The target is the phage terminase small subunit from Mycobacteriaceae.

Target sequence: MKKSPMPPKLGESGRALWRQVAEEFAIDEHERLVLVRACRTLDLIDQLQAVVDREGLIAESSQGSRAHPALTEMRQQQLVLVRLLKTLRLEFGEQQQAKPTTLRSVGA

Starting antibody Fv, with heavy (H:) and light (L:) chains numbered sequentially and target residues left unprefixed: VH: QVQLQESGPGLVKPSETLSLTCSVSGASDSYNGVIWIRQPAGKGLEWIGRFSYSGRTKYNPSLRSRVTMSVDTSKNQFSLKLTSVTAADTAVYYCARLLSRLPITYLIDYWGQGTLVTVSS VL: DIQMTQSPATLSASVGDRVSITCRASQSISDYLAWYQQKPGKAPKLLIYKASTLQSGVPSRFSGSGSGSEFTLTISSLQPDDFAIYYCQQSKSSLLTFGQGTKVEIK

Predicted structure:
Amino acid sequence: MKKSPMPPKLGESGRALWRQVAEEFAIDEHERLVLVRACRTLDLIDQLQAVVDREGLIAESSQGSRAHPALTEMRQQQLVLVRLLKTLRLEFGEQQQAKPTTLRSVGA
Amino acid sequence: QVQLQESGPGLVKPSETLSLTCSVSGASDSYNGVIWIRQPAGKGLEWIGRFSYSGRTKYNPSLRSRVTMSVDTSKNQFSLKLTSVTAADTAVYYCARLLSRLPITYLIDYWGQGTLVTVSS
Amino acid sequence: DIQMTQSPATLSASVGDRVSITCRASQSISDYLAWYQQKPGKAPKLLIYKASTLQSGVPSRFSGSGSGSEFTLTISSLQPDDFAIYYCQQSKSSLLTFGQGTKVEIK
């Protein structure tokens, strides 16, 4: 029986999510494709957070101040991530231990 | 159809090591998830240890200091060792297939017939 | 650990009766619950997973219901083959836990 290989080019968060799921559970090919997308989405969220950390929450332009566009995209990607995890019916008990107010369940 | 069969000595002396082997055959075998479970006479079920899908072991904390498990994947044979046994370890020992699979999660779908191990001098 | 408590411990019933067994989890386990049947001298056999899905080959007189922390196994018309011990098991946590069992015996 063959373990699913980790996809290339995952960042630290994507690799952690992959290991948490693929080491513990058997996944078939369509579930694998969804998991790959979830891992990449998580890494994208990290990249967007890094932009905000570097550039601040407010973007300045000749037309005034507004929320940094990365914040808006981050929110959209978080919604995508939740949907992908619901598709897999993953529940994050360990993630709950790390953050007291984070989403606790996906489907059921 | 998956079949699991336990084998090993039925009698073990106190303070010695209980050793059992589980042979798995009849594979639809997308994975090597095996769990060991024991049942003392007239009592409930207690898991002993299991393999993750990737082959990592996890043991019941109450037994962890005395349990080792190993696998020979080329033969689909799974071994259990429990050291320093006492009469409290007398039980029927089952090996079983543990599904750890989305969305089913942790499910035991096939059980071996069980083997009685008696700890007695 | 997630503790599983079954009730009743023993249930006396006649052929044809409708019987129900309750299993309660110490915390929410969503629908990650399995039921097993064990006849004397035999290994347990899986009946129901995901709280309500029948395993292949299990007679339709068996049904499961519930979610969260309270679950019920129902046998709609008890048959002679159904006198056995029934166990629930939470299937959510990798630290598997079982109920203590419910013996269904002939009245």
């Amino acid at each position: 029986m063959k373990k699913s290989p980790m996809p290339p080019k995952l960042g630290e968060s994507g690799r952690a999510l992959w290991r948490q799921v693929a080491e513990e559970f058997a996944i078939d090919e369509h579930e694998r494709l969804v998991l790959v997308r979830a891992c990449r989405t998580l890494d994208l969220i990290d990249q967007l957070q890094a932009v905000v950390d570097r550039e601040g929450l407010i973007a300045e332009s000749s037309q005034g101040s507004r929320a940094h566009p990365a914040l808006t995209e981050m929110r959209q990607q978080q919604l995508v991530l939740v949907r992908l995890l619901k598709t897999l019916r993953l529940e994050f008990g360990e993630q709950q231990q790390a953050k007291p107010t984070t989403l606790r369940s996906v489907g059921a | 159809q998956v079949q699991l069969q336990e084998s090993g000595p039925g009698l073990v002396k106190p303070s010695e090591t209980l050793s059992l082997t589980c042979s798995v055959s009849g594979a639809s075998d997308s994975y090597n998830g095996v769990i060991w479970i024991r049942q003392p006479a007239g009592k409930g079920l207690e898991w002993i240890g299991r393999f993750s899908y990737s082959g990592r072991t996890k043991y019941n904390p109450s037994l962890r200091s005395r349990v080792t498990m190993s696998v020979d994947t080329s033969k689909n044979q799974f071994s259990l060792k429990l050291t320093s046994v006492t009469a409290a370890d007398t039980a029927v020992y089952y090996c079983a297939r543990l599904l750890s699979r989305l969305p089913i999660t942790y499910l035991i779908d096939y059980w071996g017939q069980g083997t009685l191990v008696t700890v007695s001098s | 650990d997630i503790q599983m408590t079954q009730s009743p411990a023993t249930l006396s019933a006649s052929v044809g009766d409708r019987v129900s067994i309750t299993c309660r989890a110490s915390q929410s386990i969503s629908d990650y619950l399995a039921w097993y049947q064990q006849k004397p001298g035999k290994a347990p056999k899986l009946l129901i997973y995901k709280a309500s899905t029948l395993q292949s080959g299990v007679p339709s007189r068996f049904s499961g219901s519930g979610s969260g922390s309270e679950f019920t196994l129902t046998i709609s018309s008890l048959q002679p083959d159904d006198f056995a011990i029934y166990y629930c098991q939470q299937s959510k946590s990798s630290l598997l836990t079982f109920g203590q069992g419910t013996k269904v015996e002939i009245k």

All structures and effects on binding described here are computed predictions, not measurements.

## Design 1

The replacements are H:Val34 to Trp and, in CDR-H3, H:Thr105 to Arg. The valine has no stable target contact, and the threonine rests against Phe25. Introducing the pair is predicted to raise binding, and this design becomes the baseline.

H:Arg105 keeps the Phe25 contact, hydrogen-bonds to the Arg89 backbone and forms a salt bridge with Glu94. H:Trp34 makes no lasting contact, so the reach and charge of the arginine are the likelier cause, although neither change is tested alone.

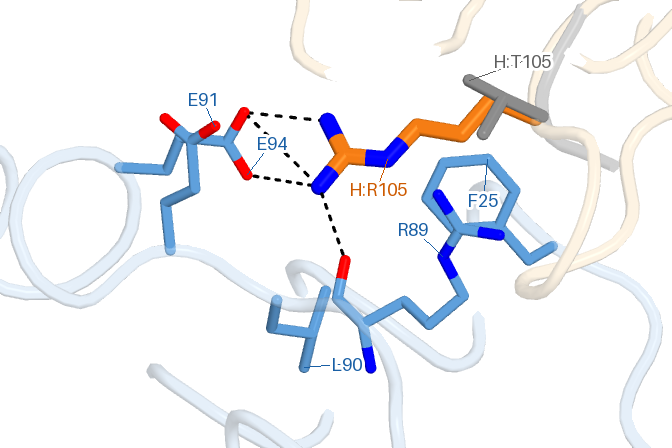
H:Thr105 to Arg near Phe25, Arg89 and Glu94, with the old side chain gray, the new one orange and target residues blue. Here and below, any dashes link polar atoms that lie close in one sampled model; a bond that most other predictions lack is treated as absent in the text.

## Design 2

H:Tyr53 to Arg is paired with H:Ser100 to Tyr. The CDR-H2 tyrosine contacts Lys3, Phe25 and Ala26 and hydrogen-bonds to the target backbone, while the serine touches Phe25 and shares a backbone hydrogen bond with Ala26. Per the model, the pair probably leaves recognition intact, and the baseline is unchanged.

H:Arg53 still meets Phe25 and Ala26 and adds a bond to the Glu23 backbone, but the salt bridge from H:Arg50 to Glu24 disappears. H:Tyr100 reproduces the serine's contacts. Gains and losses may cancel.

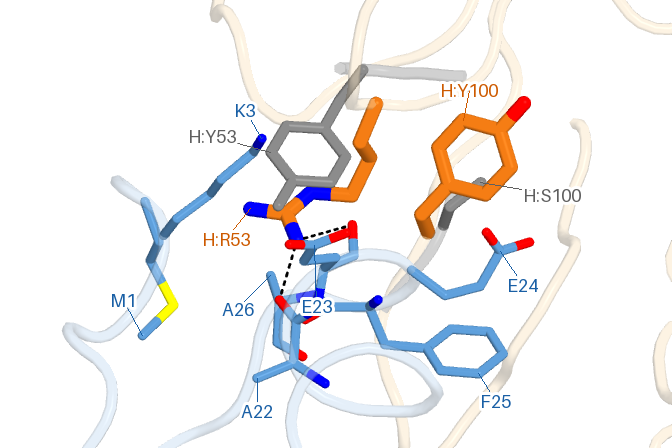
H:Tyr53 to Arg and H:Ser100 to Tyr beside Glu23, Phe25 and Ala26.

## Design 3

CDR-H2 receives H:Arg50 to Val, H:Gly55 to Met and H:Arg56 to Asn. H:Arg50 pairs with Glu24, whereas H:Gly55 only grazes Met1 and H:Arg56 grazes Glu23 and Glu24. In terms of predicted binding, this is a step backward from the baseline.

H:Val50 loses the salt bridge, which H:Lys58 takes over, and the other two positions remain peripheral. H:Leu102 also lets go of Val21 and Ile27. Removing two positive charges beside two glutamates plausibly contributes to the decline.

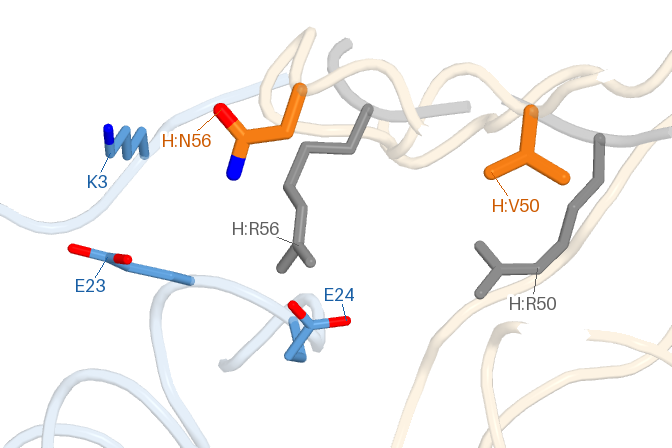
H:Arg50 to Val and H:Arg56 to Asn near Glu23 and Glu24.

## Design 4

CDR-H3 receives H:Ser100 to Leu, H:Leu102 to Arg and H:Tyr106 to Met. The serine contacts Phe25 and Ala26, the leucine sits among Val21, Phe25, Ile27, Leu88 and Leu90, and the tyrosine lies against Glu24 and Phe25, hydrogen-bonding to the former. The combined change seems to hurt predicted binding severely and is dropped.

The model cannot place this binder reliably. A charge in the leucine's hydrophobic site and the loss of the tyrosine's ring and hydroxyl are both plausible causes.

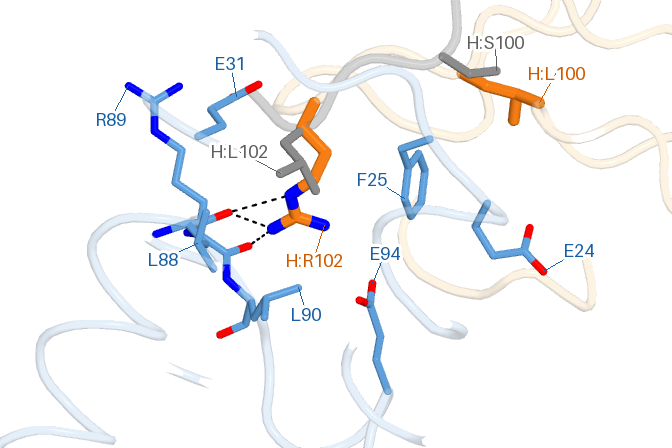
H:Leu102 to Arg and H:Ser100 to Leu, shown with Phe25, Leu88 and Leu90.

## Design 5

The replacements are H:Tyr53 to Ala and H:Arg101 to Thr. The tyrosine contacts Lys3, Phe25, Ala26 and the Ala22 backbone, while the arginine only brushes Phe25 and Ala26. With both, the predicted affinity rises, and this design becomes the baseline.

The binder shifts. H:Ala53 retains the Phe25 and Ala26 contacts, H:Thr101 stays marginal, and the backbones of H:Ala53 and H:Ser54 hydrogen-bond to those of Glu24 and Glu23, respectively. Smaller side chains may let the main chains pair more closely, offsetting the loss of several bonds to Arg89.

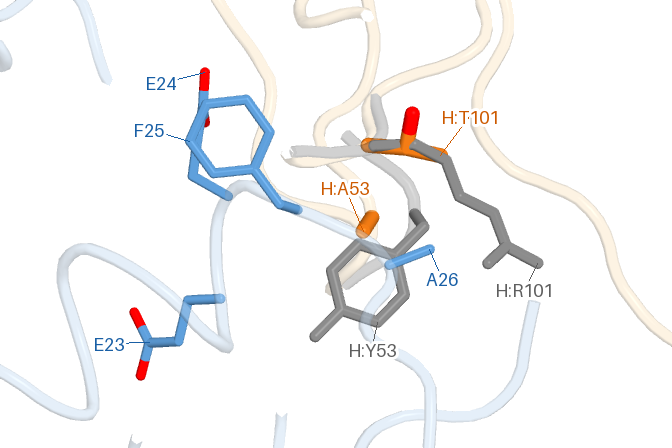
H:Tyr53 to Ala and H:Arg101 to Thr beside Glu24, Phe25 and Ala26.

## Design 6

This design combines H:Ser54 to Leu, H:Thr57 to Pro and H:Tyr106 to Arg. The serine touches Lys3 and hydrogen-bonds to the Glu23 backbone, the threonine has no stable contact, and the tyrosine engages Glu24 and Phe25. Introducing all three is expected to lower binding sharply, so the baseline stays.

No dependable binding arrangement emerges. Leucine may crowd the serine's site, proline may distort CDR-H2, and arginine may be a poor substitute for a ring against Phe25.

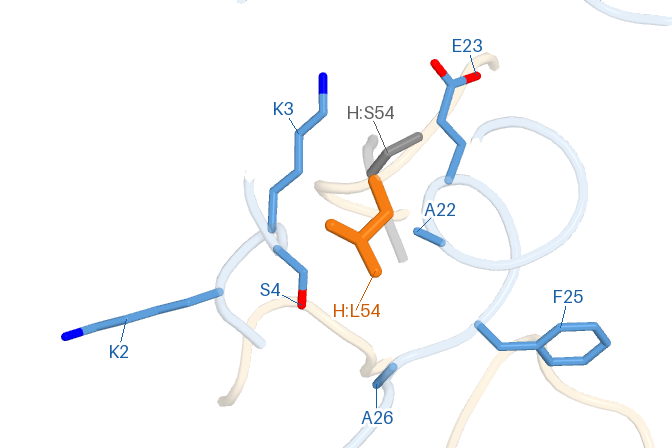
H:Ser54 to Leu, overlaid on the baseline complex near Lys3 and Glu23.

## Design 7

H:Phe51 to Trp accompanies H:Tyr59 to Asn. Neither original CDR-H2 residue contacts the target consistently. Per the model, these replacements probably leave recognition as it was, and they are not carried forward.

The binder repositions and H:Trp51 reaches Met1, while H:Asn59 makes no steady contact. One added contact with a potentially mobile chain end appears to be worth little.

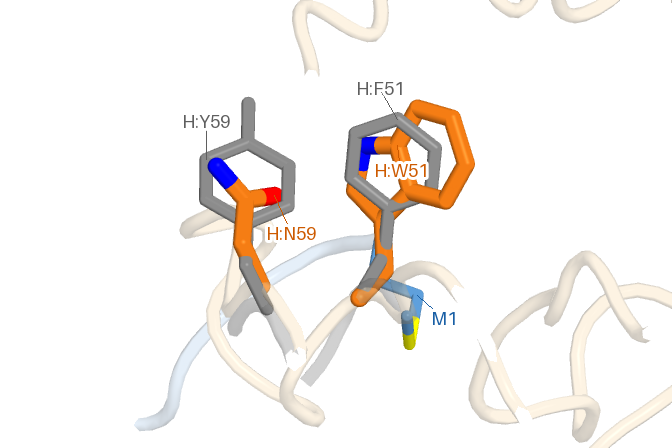
H:Phe51 to Trp and H:Tyr59 to Asn, shown with Met1.

## Design 8

The replacements are H:Thr101 to Leu and H:Tyr106 to Asn. The threonine lightly touches Phe25 and Ala26, and the tyrosine provides packing on Phe25 and a hydrogen bond to Glu24. In terms of computed binding, this is a large step backward from the baseline.

The position of the binder becomes uncertain, as in both earlier designs that replace H:Tyr106. That shared loss points to the tyrosine, whose aromatic surface methionine, arginine and asparagine all lack.

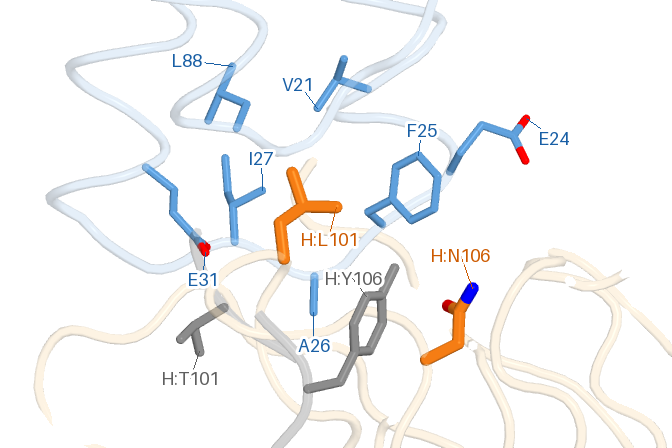
H:Thr101 to Leu and H:Tyr106 to Asn, shown with Glu24, Phe25 and Ala26.

## Design 9

H:Tyr31 to Met in CDR-H1 is paired with H:Leu102 to Val. The tyrosine skims Met1, while the leucine contacts Val21, Phe25, Ile27, Glu31, Leu88 and Leu90. The change seems to hurt predicted binding greatly and is discarded.

In a shifted complex, H:Val102 reaches only Phe25 and Leu88. Valine is probably too short to fill this site. A contact from H:Met31 to Ala26 and a restored salt bridge from L:Asp31 to Arg89 do not compensate.

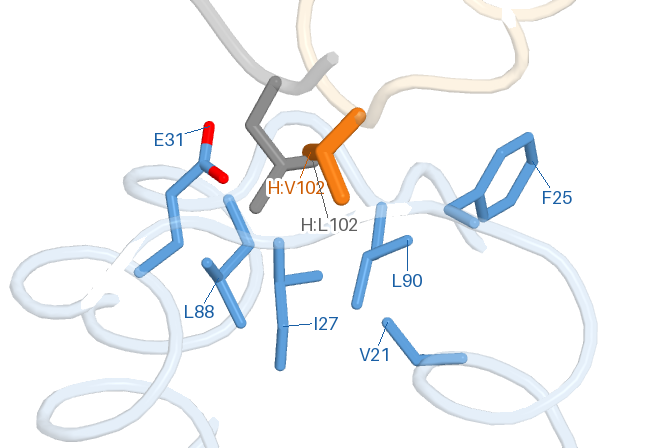
H:Leu102 to Val among Val21, Phe25, Ile27, Leu88 and Leu90.

## Design 10

The replacements are H:Ser52 to Thr, H:Pro103 to Glu and H:Arg105 to Lys. The serine hydrogen-bonds to the Glu23 backbone, the proline grazes Glu31 and Arg89, and the arginine engages Phe25 and the Arg89 backbone. With all three, the modelled affinity rises, giving a new baseline.

The binder adjusts its position. H:Thr52 keeps the hydrogen bond and adds packing on Glu24, H:Glu103 lies against Arg89, and H:Lys105 preserves the arginine's contacts. The extra methyl group and an acid near Arg89 may both help, although H:Glu103 forms no modelled salt bridge.

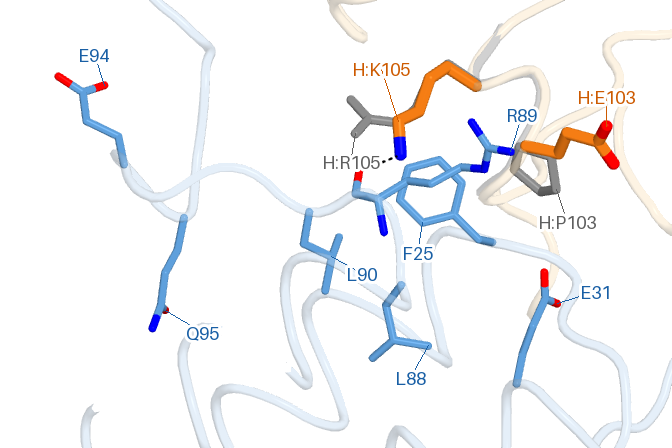
H:Arg105 to Lys and H:Pro103 to Glu near Phe25 and Arg89.

## Design 11

This design combines H:Ser30 to Phe, H:Ser54 to Gly and H:Leu102 to Ile. The serines hydrogen-bond to the backbones of Met1 and Glu23, respectively, and the leucine fills the site around Phe25. Introducing these replacements is predicted to lower binding substantially, and the baseline stands.

The complex shifts and H:Phe30 loses Met1. H:Gly54 keeps only its main-chain bond to Glu23, while H:Ile102 retains every neighbor except Leu90. The missing hydroxyl at H:54 and isoleucine's different branching could each contribute.

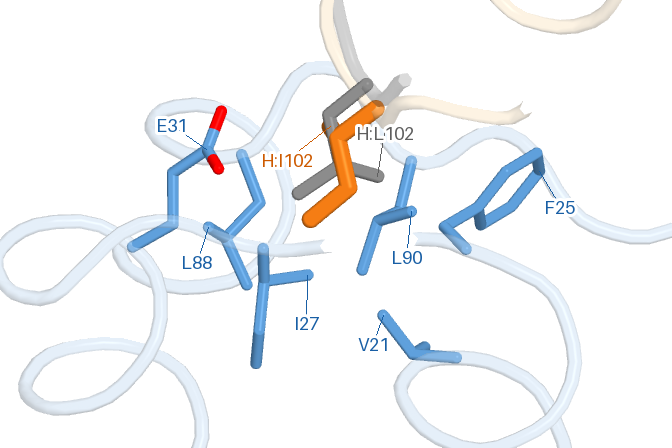
H:Leu102 to Ile among Phe25, Ile27, Leu88 and Leu90.

## Design 12

The replacements are H:Ser30 to Thr, H:Arg50 to His and H:Ser54 to Val. The original residues bond to Met1, Glu24 and Glu23, respectively. Per the model, the set probably impairs recognition, so it is not retained.

The binder moves, H:Thr30 and H:His50 lose their partners, and H:Arg56 takes over the Glu24 salt bridge. H:Val54 touches more residues than serine did, but the hydrogen bonds from positions H:52 to H:54 vanish. Added packing appears a poor exchange for this polar network.

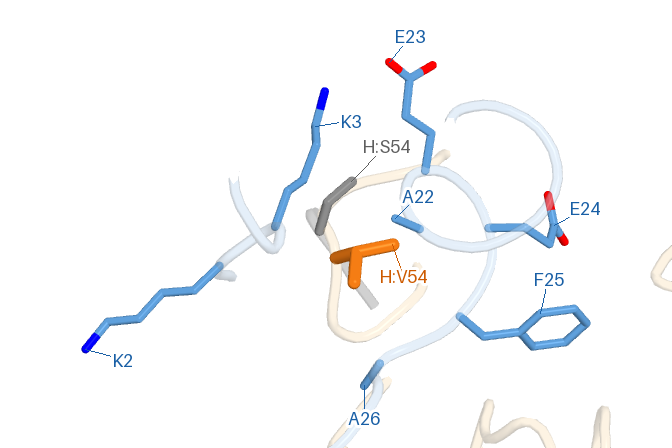
H:Ser54 to Val beside Lys3, Glu23, Glu24 and Ala26.

## Design 13

H:Asn32 to Tyr and H:Ile104 to Ser accompany H:Lys105 to Leu. The asparagine brushes Met1, the isoleucine has no stable contact, and the lysine meets Phe25 and the Arg89 backbone. In terms of expected binding, the design falls behind the baseline.

H:Leu105 still touches Phe25 but has no side-chain donor for Arg89, and the other new residues make no lasting contact. As the binder shifts, H:Leu102 loses Leu90 and L:Lys92 loses Glu91. The missing donor may loosen the hold on this whole target loop.

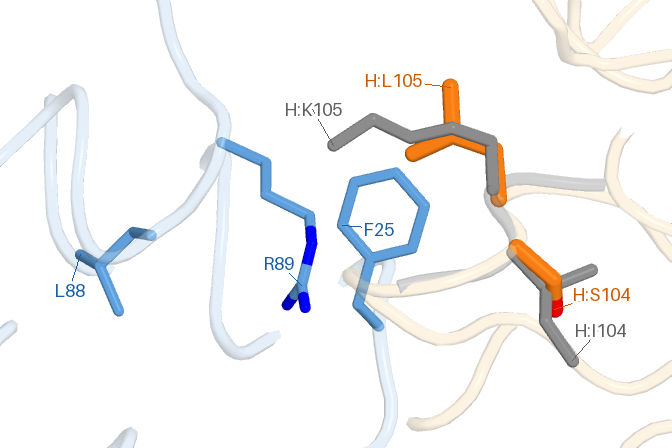
H:Lys105 to Leu and H:Ile104 to Ser near Phe25 and Arg89.

## Design 14

The replacements are H:Thr101 to Gly and H:Glu103 to Leu. The threonine is in slight contact with Phe25 and Ala26, and the glutamate rests on Arg89. The change seems to hurt predicted binding and is set aside.

H:Gly101 remains marginal, while H:Leu103 contacts Glu31, Leu88 and Arg89, so local packing does not explain the decline. Possible causes are the lost negative charge, a more flexible CDR-H3, and a shift that breaks the salt bridge from L:Lys92 to Glu91.

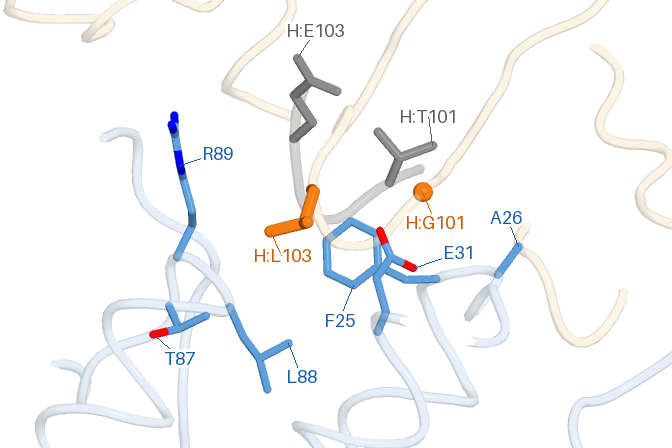
H:Glu103 to Leu and H:Thr101 to Gly near Phe25, Glu31, Leu88 and Arg89.

## Design 15

H:Glu103 to Pro, a reversion, is paired with L:Lys92 to Tyr in CDR-L3. The glutamate contacts Arg89, and the lysine forms a salt bridge with Glu91. With this pair, the predicted affinity falls, and the baseline is kept.

The binder shifts, leaving H:Pro103 only grazing Glu31 and Arg89, and L:Tyr92 grazing Gln95. H:Lys105 also loses its bond to the Arg89 backbone. Removing two charges complementary to this loop is a likely cause.

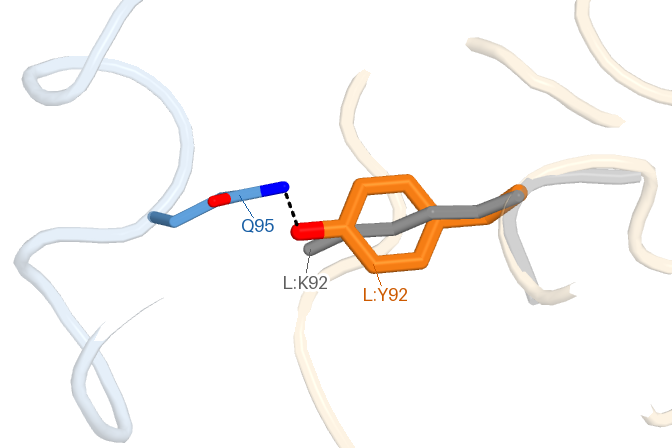
L:Lys92 to Tyr beside Gln95.

## Design 16

This design combines H:Ala53 to Asn, H:Leu102 to Phe and H:Glu103 to Tyr. The alanine contacts Phe25, Ala26 and the Glu24 backbone, the leucine occupies the hydrophobic site, and the glutamate touches Arg89. Introducing the three is predicted to lower binding steeply, and none is kept.

H:Phe102 and H:Tyr103 retain their predecessors' neighbors, while H:Asn53 moves its backbone bond from Glu24 to Glu23 as the complex shifts. These contacts do not account for so large a loss, although the bulkier rings may fit poorly.

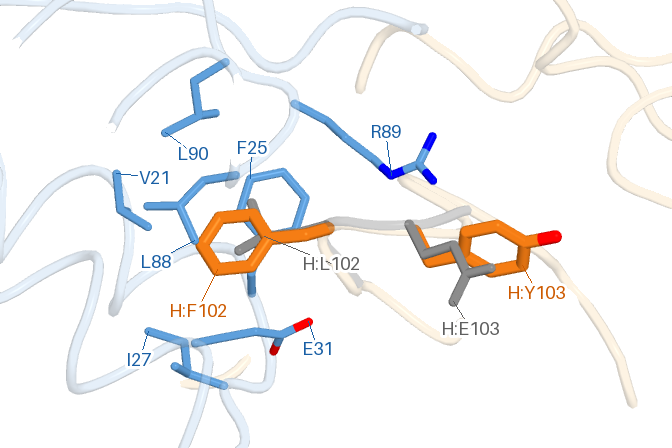
H:Leu102 to Phe and H:Glu103 to Tyr near Phe25, Leu88, Arg89 and Leu90.

## Resulting design and target preferences

Design 10 is the best overall: VH: QVQLQESGPGLVKPSETLSLTCSVSGASDSYNGWIWIRQPAGKGLEWIGRFTASGRTKYNPSLRSRVTMSVDTSKNQFSLKLTSVTAADTAVYYCARLLSTLEIKYLIDYWGQGTLVTVSS VL: DIQMTQSPATLSASVGDRVSITCRASQSISDYLAWYQQKPGKAPKLLIYKASTLQSGVPSRFSGSGSGSEFTLTISSLQPDDFAIYYCQQSKSSLLTFGQGTKVEIK

It differs from the start by H:Val34 to Trp, H:Ser52 to Thr, H:Tyr53 to Ala, H:Arg101 to Thr, H:Pro103 to Glu and H:Thr105 to Lys. Its predicted binding is far better, although the modelled interface is only moderately certain.

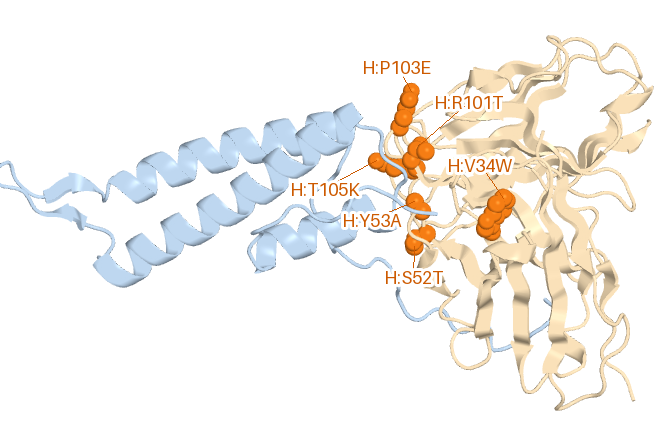
The whole final complex, with the target pale blue, the binder pale orange and side chains that differ from the start as orange spheres.

Because replacements always occur together, preferences at single positions are inferences. The predictions favor leucine at H:102, in the site formed by Val21, Phe25, Ile27, Leu88 and Leu90, and tyrosine at H:106 against Glu24 and Phe25. Every design replacing either fares far worse, even with conservative replacements for the leucine.

Along Glu23 to Ala26, they favor small residues that hydrogen-bond to the target backbone, namely H:Thr52, H:Ala53, H:Ser54 and H:Ser100, with H:Arg50 and H:Arg56 facing the glutamates. Along Arg89 to Glu91, they favor glutamate at H:103, a long basic donor at H:105 and lysine at L:92.

The changes to avoid, by these predictions, are reshaping H:Leu102, removing the ring of H:Tyr106, losing the hydroxyl of H:Ser54, and trading complementary charges or hydrogen bonds for hydrophobic contact.